# Fitting a nanobody to a charged, aromatic surface

Arginines, lysines and acidic residues crowd around exposed aromatic rings at this site on an OB domain-containing protein from a Hadesarchaea archaeon. A binder must cover the rings without stranding charges that would otherwise be solvated. All structures and binding outcomes here come from computation rather than experiment.

Target sequence: MYSPAYKVKAEDLIFGKCESEESGISLVTPWGARVKKVRILGTVVNRYVKEDGSYAFISLDDGSGVVRVKAWREDVKMIEPFKEGDIVDVIGRVRLNERDGEVYIVPDLVIMVSDPNVELLRELEIIEERLKLLGSGMGPRKEGQTPRDAVIGVLMQGEPMSVEEISRATGIPVDRVNDIIEELLAEGRIAEKDVGKFGVV

Starting nanobody: EVQLLESGGGLVQPGGSLRLSCAASGRIFSDYDMAWFRQAPGKERELVSEIIYDGETYYADSVKGRFTISRDNSKNTLYLQMNSLKPEDTAVYYCNASNAEDPKSPDYWGQGTLVTVSS

Structure prediction before any mutation:
């Protein structure tokens, strides 16, 4: 039985956060979606096939970034026929090279795309999914952001903010924001710029 | 540089099982794709199974469903669990470490361990 793949842009993978799970690796996109099997459409901009045929990759550029699709052994045949300039739609599994932090795809299926309307449709499908995530309270989030980083981030946007304003902007409970503000004040990283309003120094 | 030492080979009856081990030393084990190859008398060395640095596994058709490759990075050890052994599995089994993404990186090989499947 074929499981559906989550349609993504290269930027979702590049700026996503990989997490280890019992059944392998999953990735949380900046839009909040948790994915293991993905579908990405892009142009082949680089390729490599090892002389003995044991390894190959293609690099896909979809305008938002570049990610590699890597294959070993019998899987090389799935990507070997594609050349620079080809537009392909790849279904595969997200992997992480822990040596250098590269997020890449191991292919399950690679389809040549010859109809430019497919590219437009894919862009609209991804926009639709991102709008659903915003409506559910799942929004873009910086990778690796801690509650402290989130508080600092909203305060750096310029105007001094109250604890309540910070809580609304970050989604962090008021009690926790209070603790963070006390820490940042003690460290000298923020100051009370007006009564009850804090800003970066 | 990686140094590899295989163990666990021996004589076994058809239908039996063996577990091969390959101890690695000298470099970080987790950086390499690890593989088992085998060579029967008069035949070319052939891939049996491979486990990539990210954990993905590959098997020759002749061993799928019977053999399981695994690695334990904390012990720097590669394993091959061989079940339902057949006389055709008789060969010297070699451990291999490689980095397919770096064309300048040499392959590293162990000296081999003999597996004989005979009644």
């Amino acid at each position: 039985m074929y499981s559906p793949a989550y349609k993504v842009k290269a930027e979702d993978l590049i700026f996503g956060k990989c997490e280890s799970e019992e059944s392998g690796i999953s990735l949380v996109t900046p839009w909040g979606a948790r994915v293991k099997k993905v579908r990405i459409l892009g142009t082949v901009v680089n390729r490599y096939v090892k002389e003995d045929g044991s390894y190959a990759f293609i690099s896909l550029d979809d305008g938002s970034g570049v990610v590699r699709v890597k294959a070993w052994r019998e899987d090389v045949k799935m990507i070997e026929p594609f050349k620079e300039g080809d537009i392909v739609d790849v279904i595969g599994r997200v992997r992480l090279n822990e040596r250098d932090g590269e997020v890449y795809i191991v292919p399950d299926l690679v389809i040549m795309v010859s109809d430019p309307n497919v590219e437009l449709l894919r862009e609209l499908e991804i926009i639709e999914e991102r709008l659903k995530l915003l409506g559910s309270g799942m929004g873009p989030r910086k990778e690796g952001q801690t509650p402290r980083d989130a508080v600092i981030g909203v305060l750096m946007q310029g105007e001094p903010m109250s604890v309540e304003e910070i809580s609304r902007a970050t989604g962090i409970p008021v009690d926790r924001v209070n603790d963070i503000i006390e820490e940042l004040l003690a460290e000298g990283r923020i100051a009370e710029k007006d009564v009850g309003k804090f800003g970066v120094v | 540089e990686v140094q590899l030492l295989e163990s666990g080979g021996g004589l076994v009856q058809p239908g039996g099982s063996l577990r091969l081990s390959c101890a690695a030393s000298g470099r970080i084990f987790s950086d390499y794709d690890m593989a088992w190859f085998r060579q029967a008398p008069g035949k070319e060395r052939e891939l049996v199974s491979e486990i990539i640095y990210d954990g993905e596994t590959y098997y020759a058709d002749s061993v799928k469903g019977r053999f399981t490759i695994s690695r334990d990075n904390s012990k720097n050890t590669l394993y091959l669990q061989m079940n339902s052994l057949k006389p055709e599995d008789t060969a010297v089994y070699y451990c291999n470490a490689s980095n397919a993404e770096d064309p300048k990186s040499p392959d590293y090989w162990g000296q081999g361990t003999l597996v004989t499947v005979s009644s």

Numbering is sequential along each chain, not by an antibody scheme. Substitutions are always in the binder, and each design is made from and compared with the best design so far, initially the starting nanobody.

## The CDR1 and CDR2 loops

What happens with Asp31→Leu in CDR1 and Ile52→Leu, Tyr53→His and Tyr58→Trp in CDR2?

Result: This design is a far poorer predicted binder, with no reliable placement. Originally, Asp31 meets target Arg99, all three CDR2 residues lie against target Trp72, and Tyr53 and Tyr58 hydrogen-bond to target Lys70 and Asp75, respectively. No single substitution can be blamed.

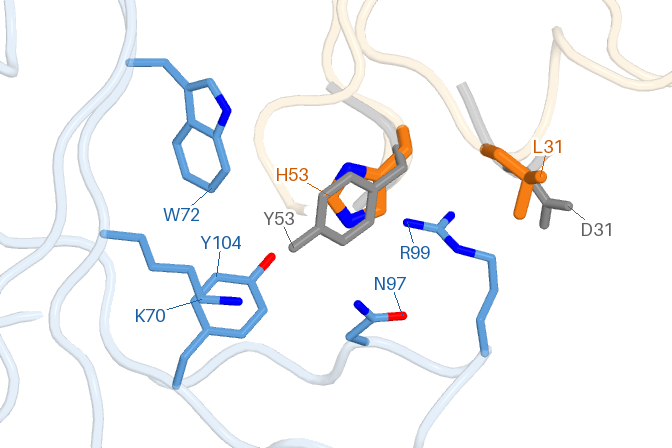
Tyr53→His and Asp31→Leu near target Lys70, Trp72, Arg99 and Tyr104, with old side chains gray, new ones orange and target residues blue. The close-ups each come from a single predicted structure, whose polar contacts are dashed; the text counts only contacts that most of the models share.

How does Asp33→Lys in CDR1 fare with Ile52→Val?

Result: It is a much poorer predicted binder, and its position is uncertain. Asp33 only grazes target Trp72, while Ile52 rests against it. Valine may cover the ring less well, or the basic surface may repel lysine.

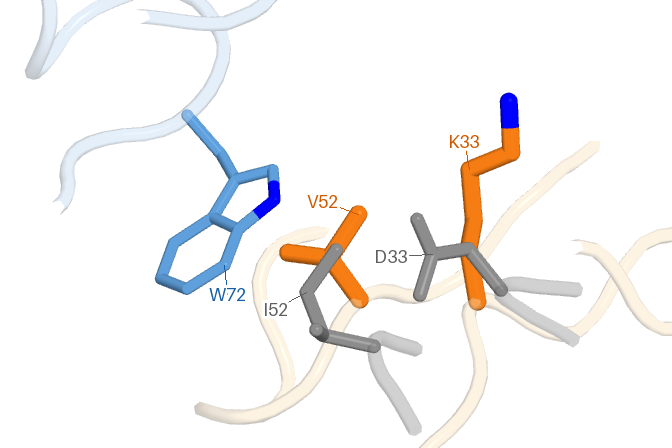
Asp33→Lys and Ile52→Val beside target Trp72.

What about Asp31→Ser with Asn99→Leu in CDR3?

Result: Predicted binding is essentially unchanged, and the starting design stays. Position 31 loses its packing and backbone hydrogen bond with target Arg99, which position 99 skims before and after. New salt bridges from binder Glu101 to target Arg68 and binder Asp107 to target Lys50 may compensate.

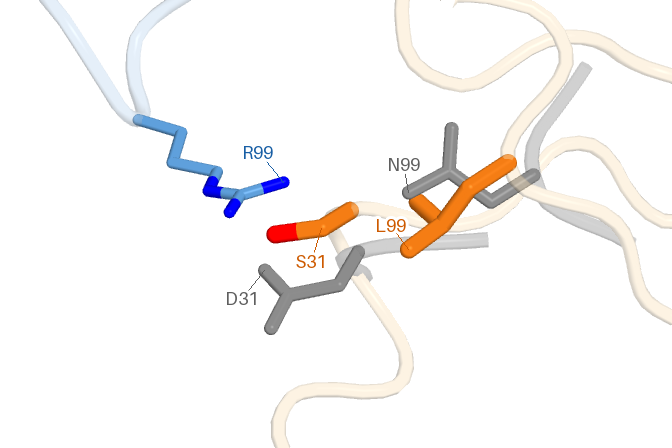
Asp31→Ser and Asn99→Leu beside target Arg99.

What follows from Gly55→Arg and Tyr59→Lys in CDR2?

Result: The design is a far poorer predicted binder and cannot be placed reliably. The old residues only brush target Arg95 and Glu74, respectively. Added positive charge may be unwelcome, or the loop may need glycine's flexibility.

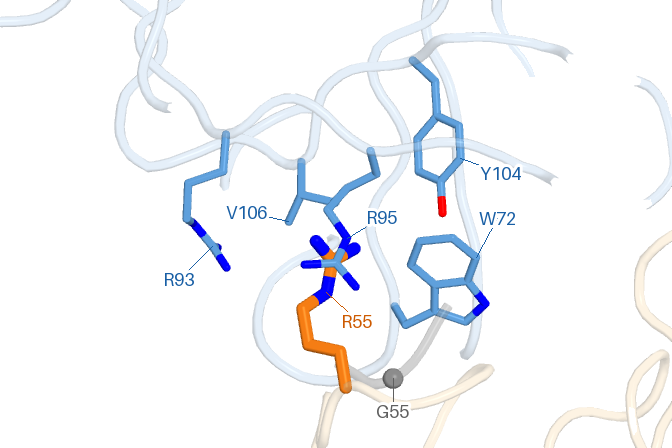
Gly55→Arg, laid onto the earlier pose, near target Arg93, Arg95 and Tyr104.

And Asp31→Gly with Tyr58→Asn?

Result: This is a much poorer predicted binder, with no dependable pose. Tyr58 spans target Trp72 through Asp75, an area asparagine is probably too small to cover, though glycine at 31 may also contribute.

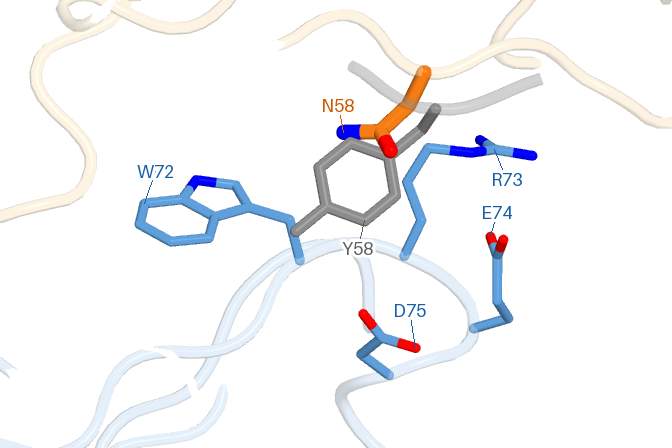
Tyr58→Asn beside target Trp72, Arg73, Glu74 and Asp75.

## CDR3 and the aromatic patch

What do Asp31→Trp and, in CDR3, Ala100→Leu do?

Result: They give a better predicted binder, and both carry forward. Trp31 keeps the packing and backbone hydrogen bond with target Arg99. Where Ala100 touches target Tyr55, Leu100 reaches target Trp72 and makes a backbone hydrogen bond to target Lys50. Binder Glu101 also gains a salt bridge to target Arg99. Extra nonpolar coverage plausibly helps, but the credit cannot be divided.

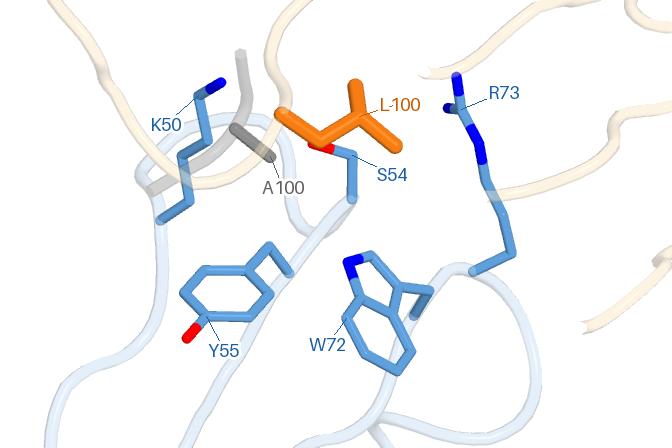
Ala100→Leu among target Lys50, Tyr55 and Trp72.

How does a design with Glu50→Gln, Ile52→Trp and Glu56→Trp in CDR2, plus Leu100→Asp, compare?

Result: It is a far poorer predicted binder, without a trustworthy pose. The substitutions remove the charges pairing Glu50 with target Arg73 and Glu56 with target Arg93 and Arg95. They also replace Ile52 and Leu100, the aliphatic partners of target Trp72.

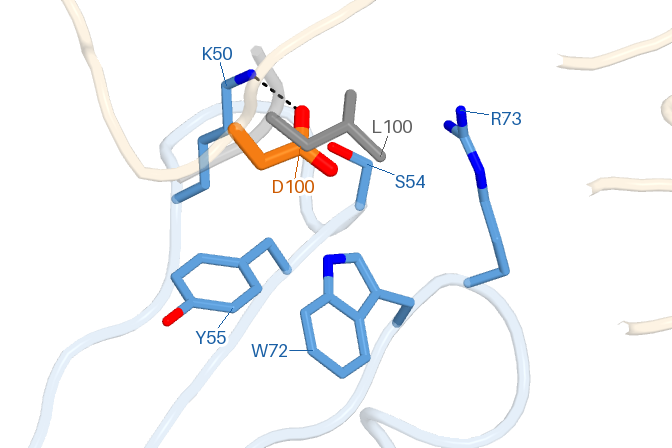
Leu100→Asp among target Lys50, Tyr55 and Trp72.

What about Glu50→Met, Tyr53→Trp, Asp54→Ser and Glu101→Leu?

Result: This design is a much poorer predicted binder, and its placement is unresolved. Nonpolar side chains cannot replace the salt bridges from Glu50 to target Arg73 or from Glu101 to target Lys70 and Arg99. The hydrogen bonds of Tyr53 and Asp54 to target Tyr104 are also at risk.

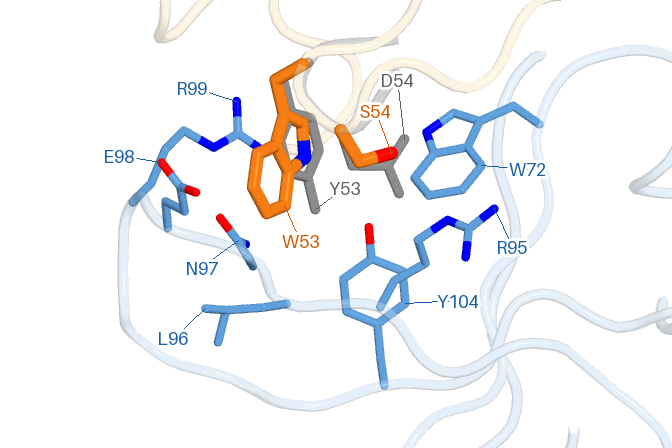
Tyr53→Trp and Asp54→Ser, laid onto the earlier pose, near target Arg95, Asn97 and Tyr104.

## Around target Tyr104 and Arg99

What is the effect of Glu50→Asp with Tyr53→His?

Result: The pair makes a better predicted binder and is kept. Asp50 still pairs with target Arg73. His53 retains the hydrogen bond to target Tyr104, loses the one to target Asn97, and lies against target Asn97 and Trp72. Binder Trp31 and Glu101 lose their polar links to target Arg99, so the contacts do not readily explain the gain.

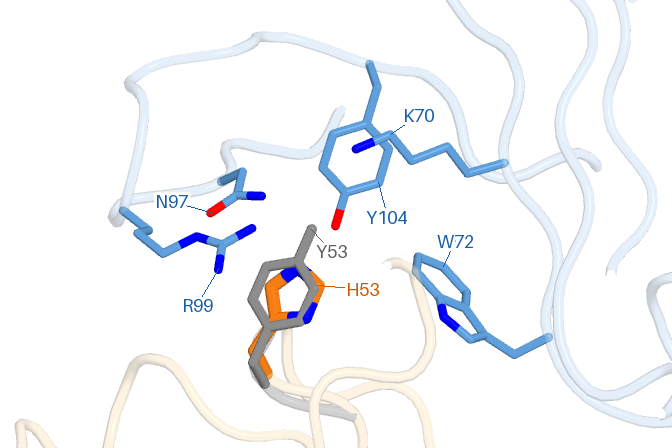
Tyr53→His among target Trp72, Asn97 and Tyr104.

What comes of Ile28→Thr in CDR1 with Asp50→Glu, Asp54→Asn and Asn99→Met?

Result: This is a better predicted binder and becomes the best design so far. Position 28 has no lasting target contact either way, and Glu50 keeps the bridge to target Arg73. Asn54 hydrogen-bonds to target Tyr104 without aspartate's packing there and on target Arg95, while binder His53 loosens its contacts. Met99 now rests against target Arg99, and binder Tyr58 gains a hydrogen bond to the backbone of target Trp72. These additions may outweigh the losses.

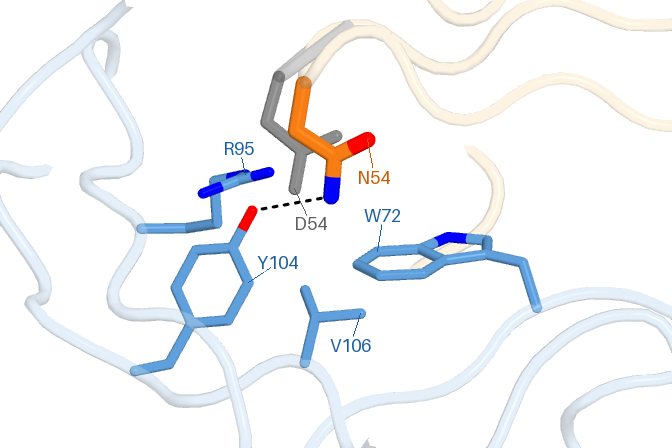
Asp54→Asn beside target Arg95 and Tyr104.

How do Trp31→Ser, His53→Tyr, Asn54→Ser and Glu56→Asp fare?

Result: The design is a far poorer predicted binder. Ser31 still contacts target Arg99, Tyr53 adds packing, and Asp56 keeps its salt bridges. However, Ser54 loses the hydrogen bond to target Tyr104, Asp56 misses target Val106, binder Met99 leaves target Arg99, and binder Tyr58 loses its bond to the target backbone. Small losses may accumulate.

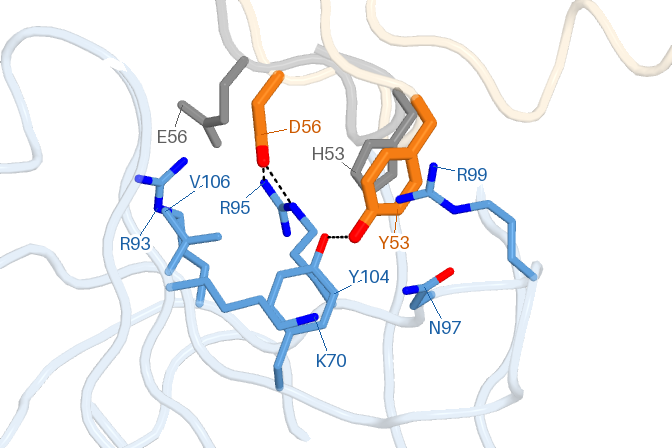
His53→Tyr and Glu56→Asp near target Arg93, Arg95, Tyr104 and Val106.

## Target Lys70 and Trp72

What happens with Trp31→Glu and Glu101→Leu?

Result: This is a much poorer predicted binder, with no credible pose. Glu101 pairs with target Lys70 and hydrogen-bonds to target Tyr55 and Asn97, which leucine's side chain cannot do. Losing Trp31's ring against target Arg99 may matter too.

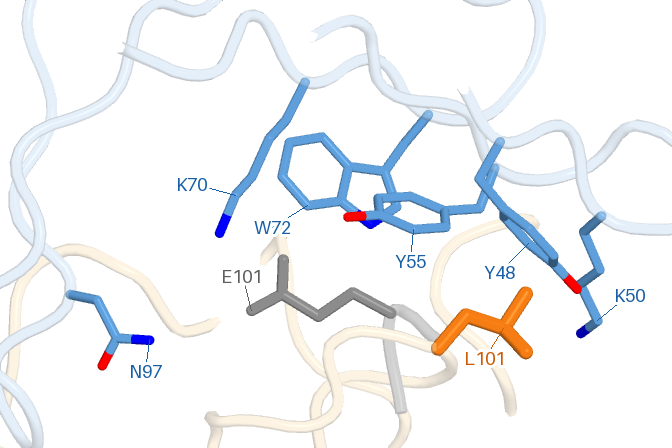
Glu101→Leu among target Tyr55, Lys70 and Asn97.

What about Ile52→Leu, Glu56→Asp, Tyr58→Ser and Glu101→Pro?

Result: The combination is a far poorer predicted binder and cannot be positioned reliably. Serine lacks the ring that Tyr58 lays across target Trp72 through Asp75. Proline offers target Lys70 no counter-charge and may distort CDR3.

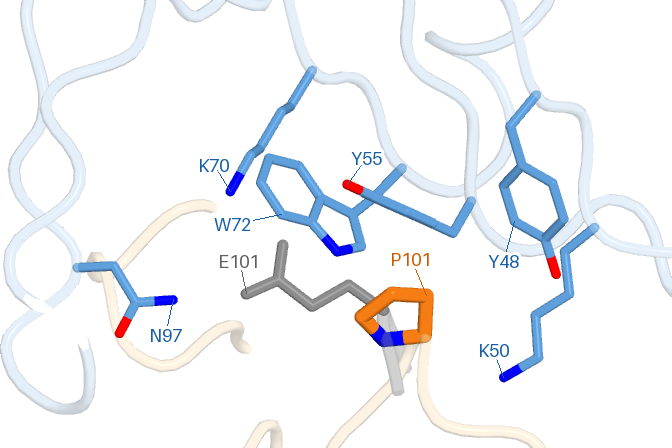
Glu101→Pro, laid onto the earlier pose, near target Tyr55, Lys70 and Asn97.

And Asp33→Tyr with Ile52→Gln?

Result: It is a much poorer predicted binder, whose placement is uncertain. Polar glutamine may suit target Trp72 less well than isoleucine does, or tyrosine may crowd a spot where Asp33 makes only glancing contact.

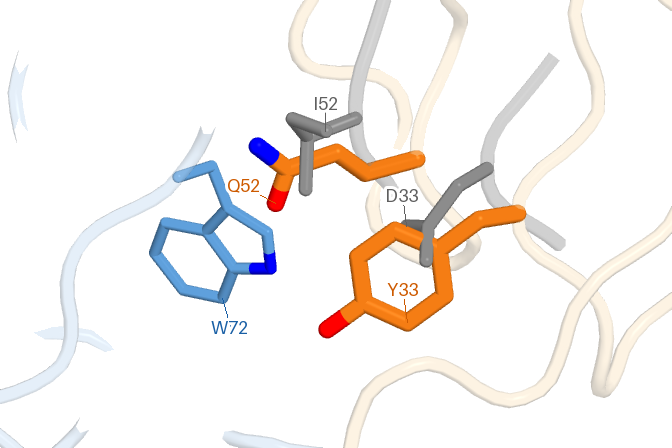
Asp33→Tyr and Ile52→Gln beside target Trp72.

How does Glu50→Asp fare with Leu100→Phe?

Result: This design is a poorer predicted binder. Asp50 keeps the bridge to target Arg73, and Phe100 adds target Ser54 and Arg73 to leucine's contacts. Yet binder Tyr58 loses its bond to the target backbone, and binder Glu101 approaches the like-charged target Glu102. The larger ring may shift the fit, though Asp50 could share responsibility.

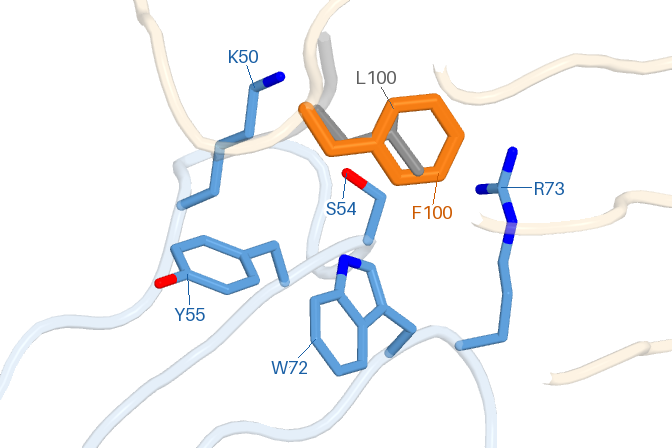
Leu100→Phe among target Ser54, Trp72 and Arg73.

## CDR2 and the target's charged flanks

What follows from Trp31→Leu, Asn54→Phe, Glu56→Asp and Met99→Asn?

Result: The design is a far poorer predicted binder. Leu31 and Asn99 both maintain contact with target Arg99. Phe54 trades the hydrogen bond to target Tyr104 for packing against target Trp72, Arg95 and Val106. Asp56 holds target Arg93 but loses Arg95 and Val106. The added packing apparently does not offset the losses.

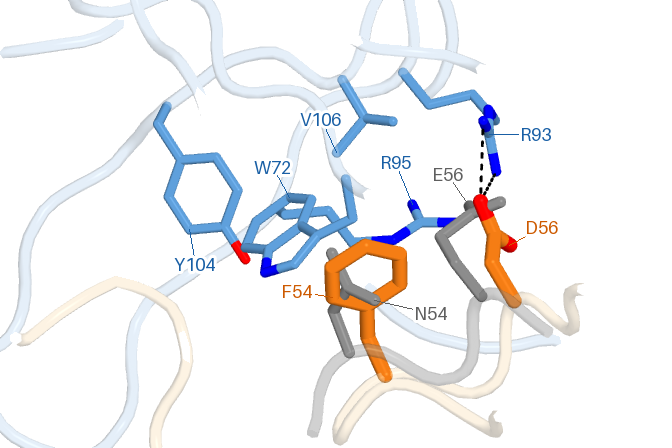
Asn54→Phe and Glu56→Asp near target Arg93, Arg95, Tyr104 and Val106.

What do Ser30→Tyr in CDR1 and Glu56→Tyr do?

Result: They produce a poorer predicted binder. Position 30 only skims target Glu98 either way. Tyr56 packs and hydrogen-bonds with target Arg93 and Arg95 in place of glutamate's salt bridges, suggesting that charge matters here.

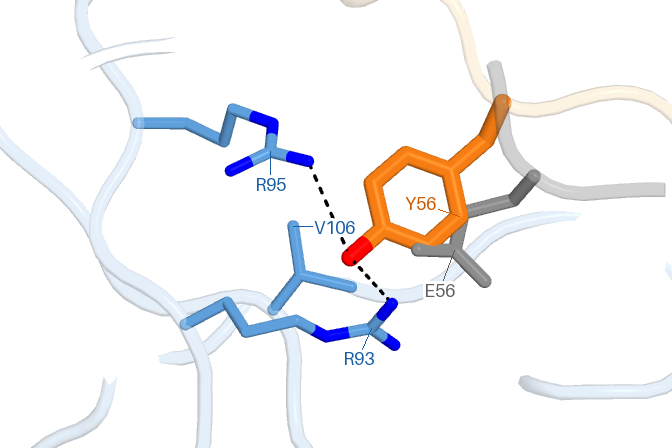
Glu56→Tyr beside target Arg93, Arg95 and Val106.

How do Asn54→Ser and Tyr58→Val compare?

Result: This is a much poorer predicted binder. Ser54 keeps the hydrogen bond to target Tyr104, and binder His53 gains contacts. Val58, however, touches only target Arg73, giving up tyrosine's hydrogen bonds and its packing against target Trp72, Glu74 and Asp75. That is the likelier cause.

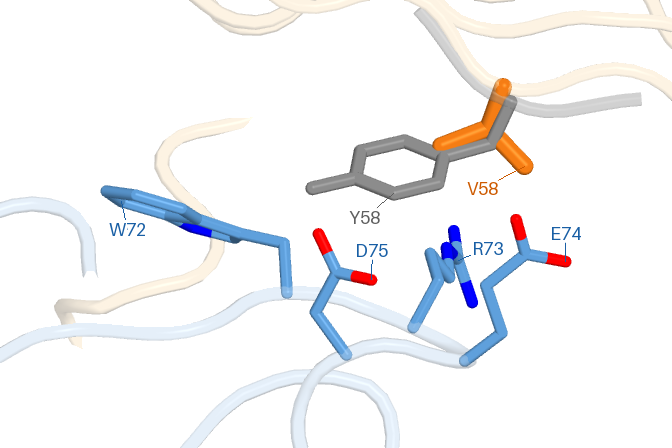
Tyr58→Val beside target Trp72, Arg73, Glu74 and Asp75.

## The whole interface

The best design overall carries Ile28→Thr, Asp31→Trp, Tyr53→His, Asp54→Asn, Asn99→Met and Ala100→Leu. It is a far better predicted binder than the starting nanobody, and its interface is modelled with confidence.

Final sequence: EVQLLESGGGLVQPGGSLRLSCAASGRTFSWYDMAWFRQAPGKERELVSEIIHNGETYYADSVKGRFTISRDNSKNTLYLQMNSLKPEDTAVYYCNASMLEDPKSPDYWGQGTLVTVSS

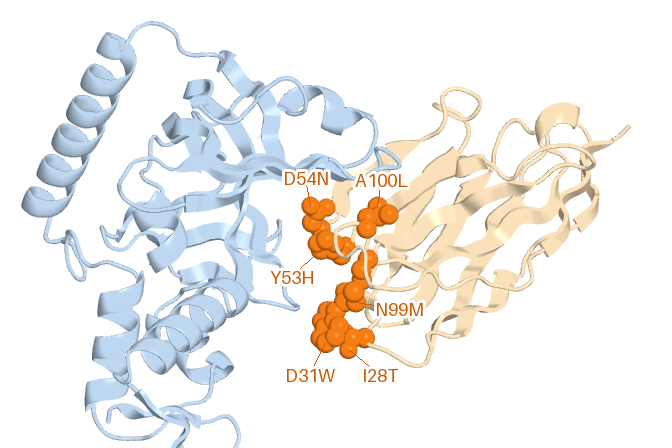
The final complex, with the target pale blue, the binder pale orange and side chains that differ from the start as orange spheres.

Because substitutions always come in groups, preferences at single positions are inferences. The predictions favor acidic partners for the target's basic residues: binder Glu50 (or aspartate) for Arg73, Glu56 for Arg93 and Arg95, Glu101 for Lys70, and Asp102 for Arg99.

They also favor aliphatic Ile52 and Leu100 against target Trp72, with Tyr58 supplying both a ring and hydrogen bonds along target Trp72 through Asp75. Binder Trp31 and Met99 cover target Arg99, framework Leu47 rests against target Arg73, and Asn54 offers target Tyr104 a compact polar partner.

The predictions weigh against designs that neutralize the binder's salt-bridging glutamates, shorten Glu56, replace Ile52 or Tyr58, or add positive charge to CDR1 or CDR2. They also argue against adding bulk when it comes at the cost of hydrogen bonds or charge pairing.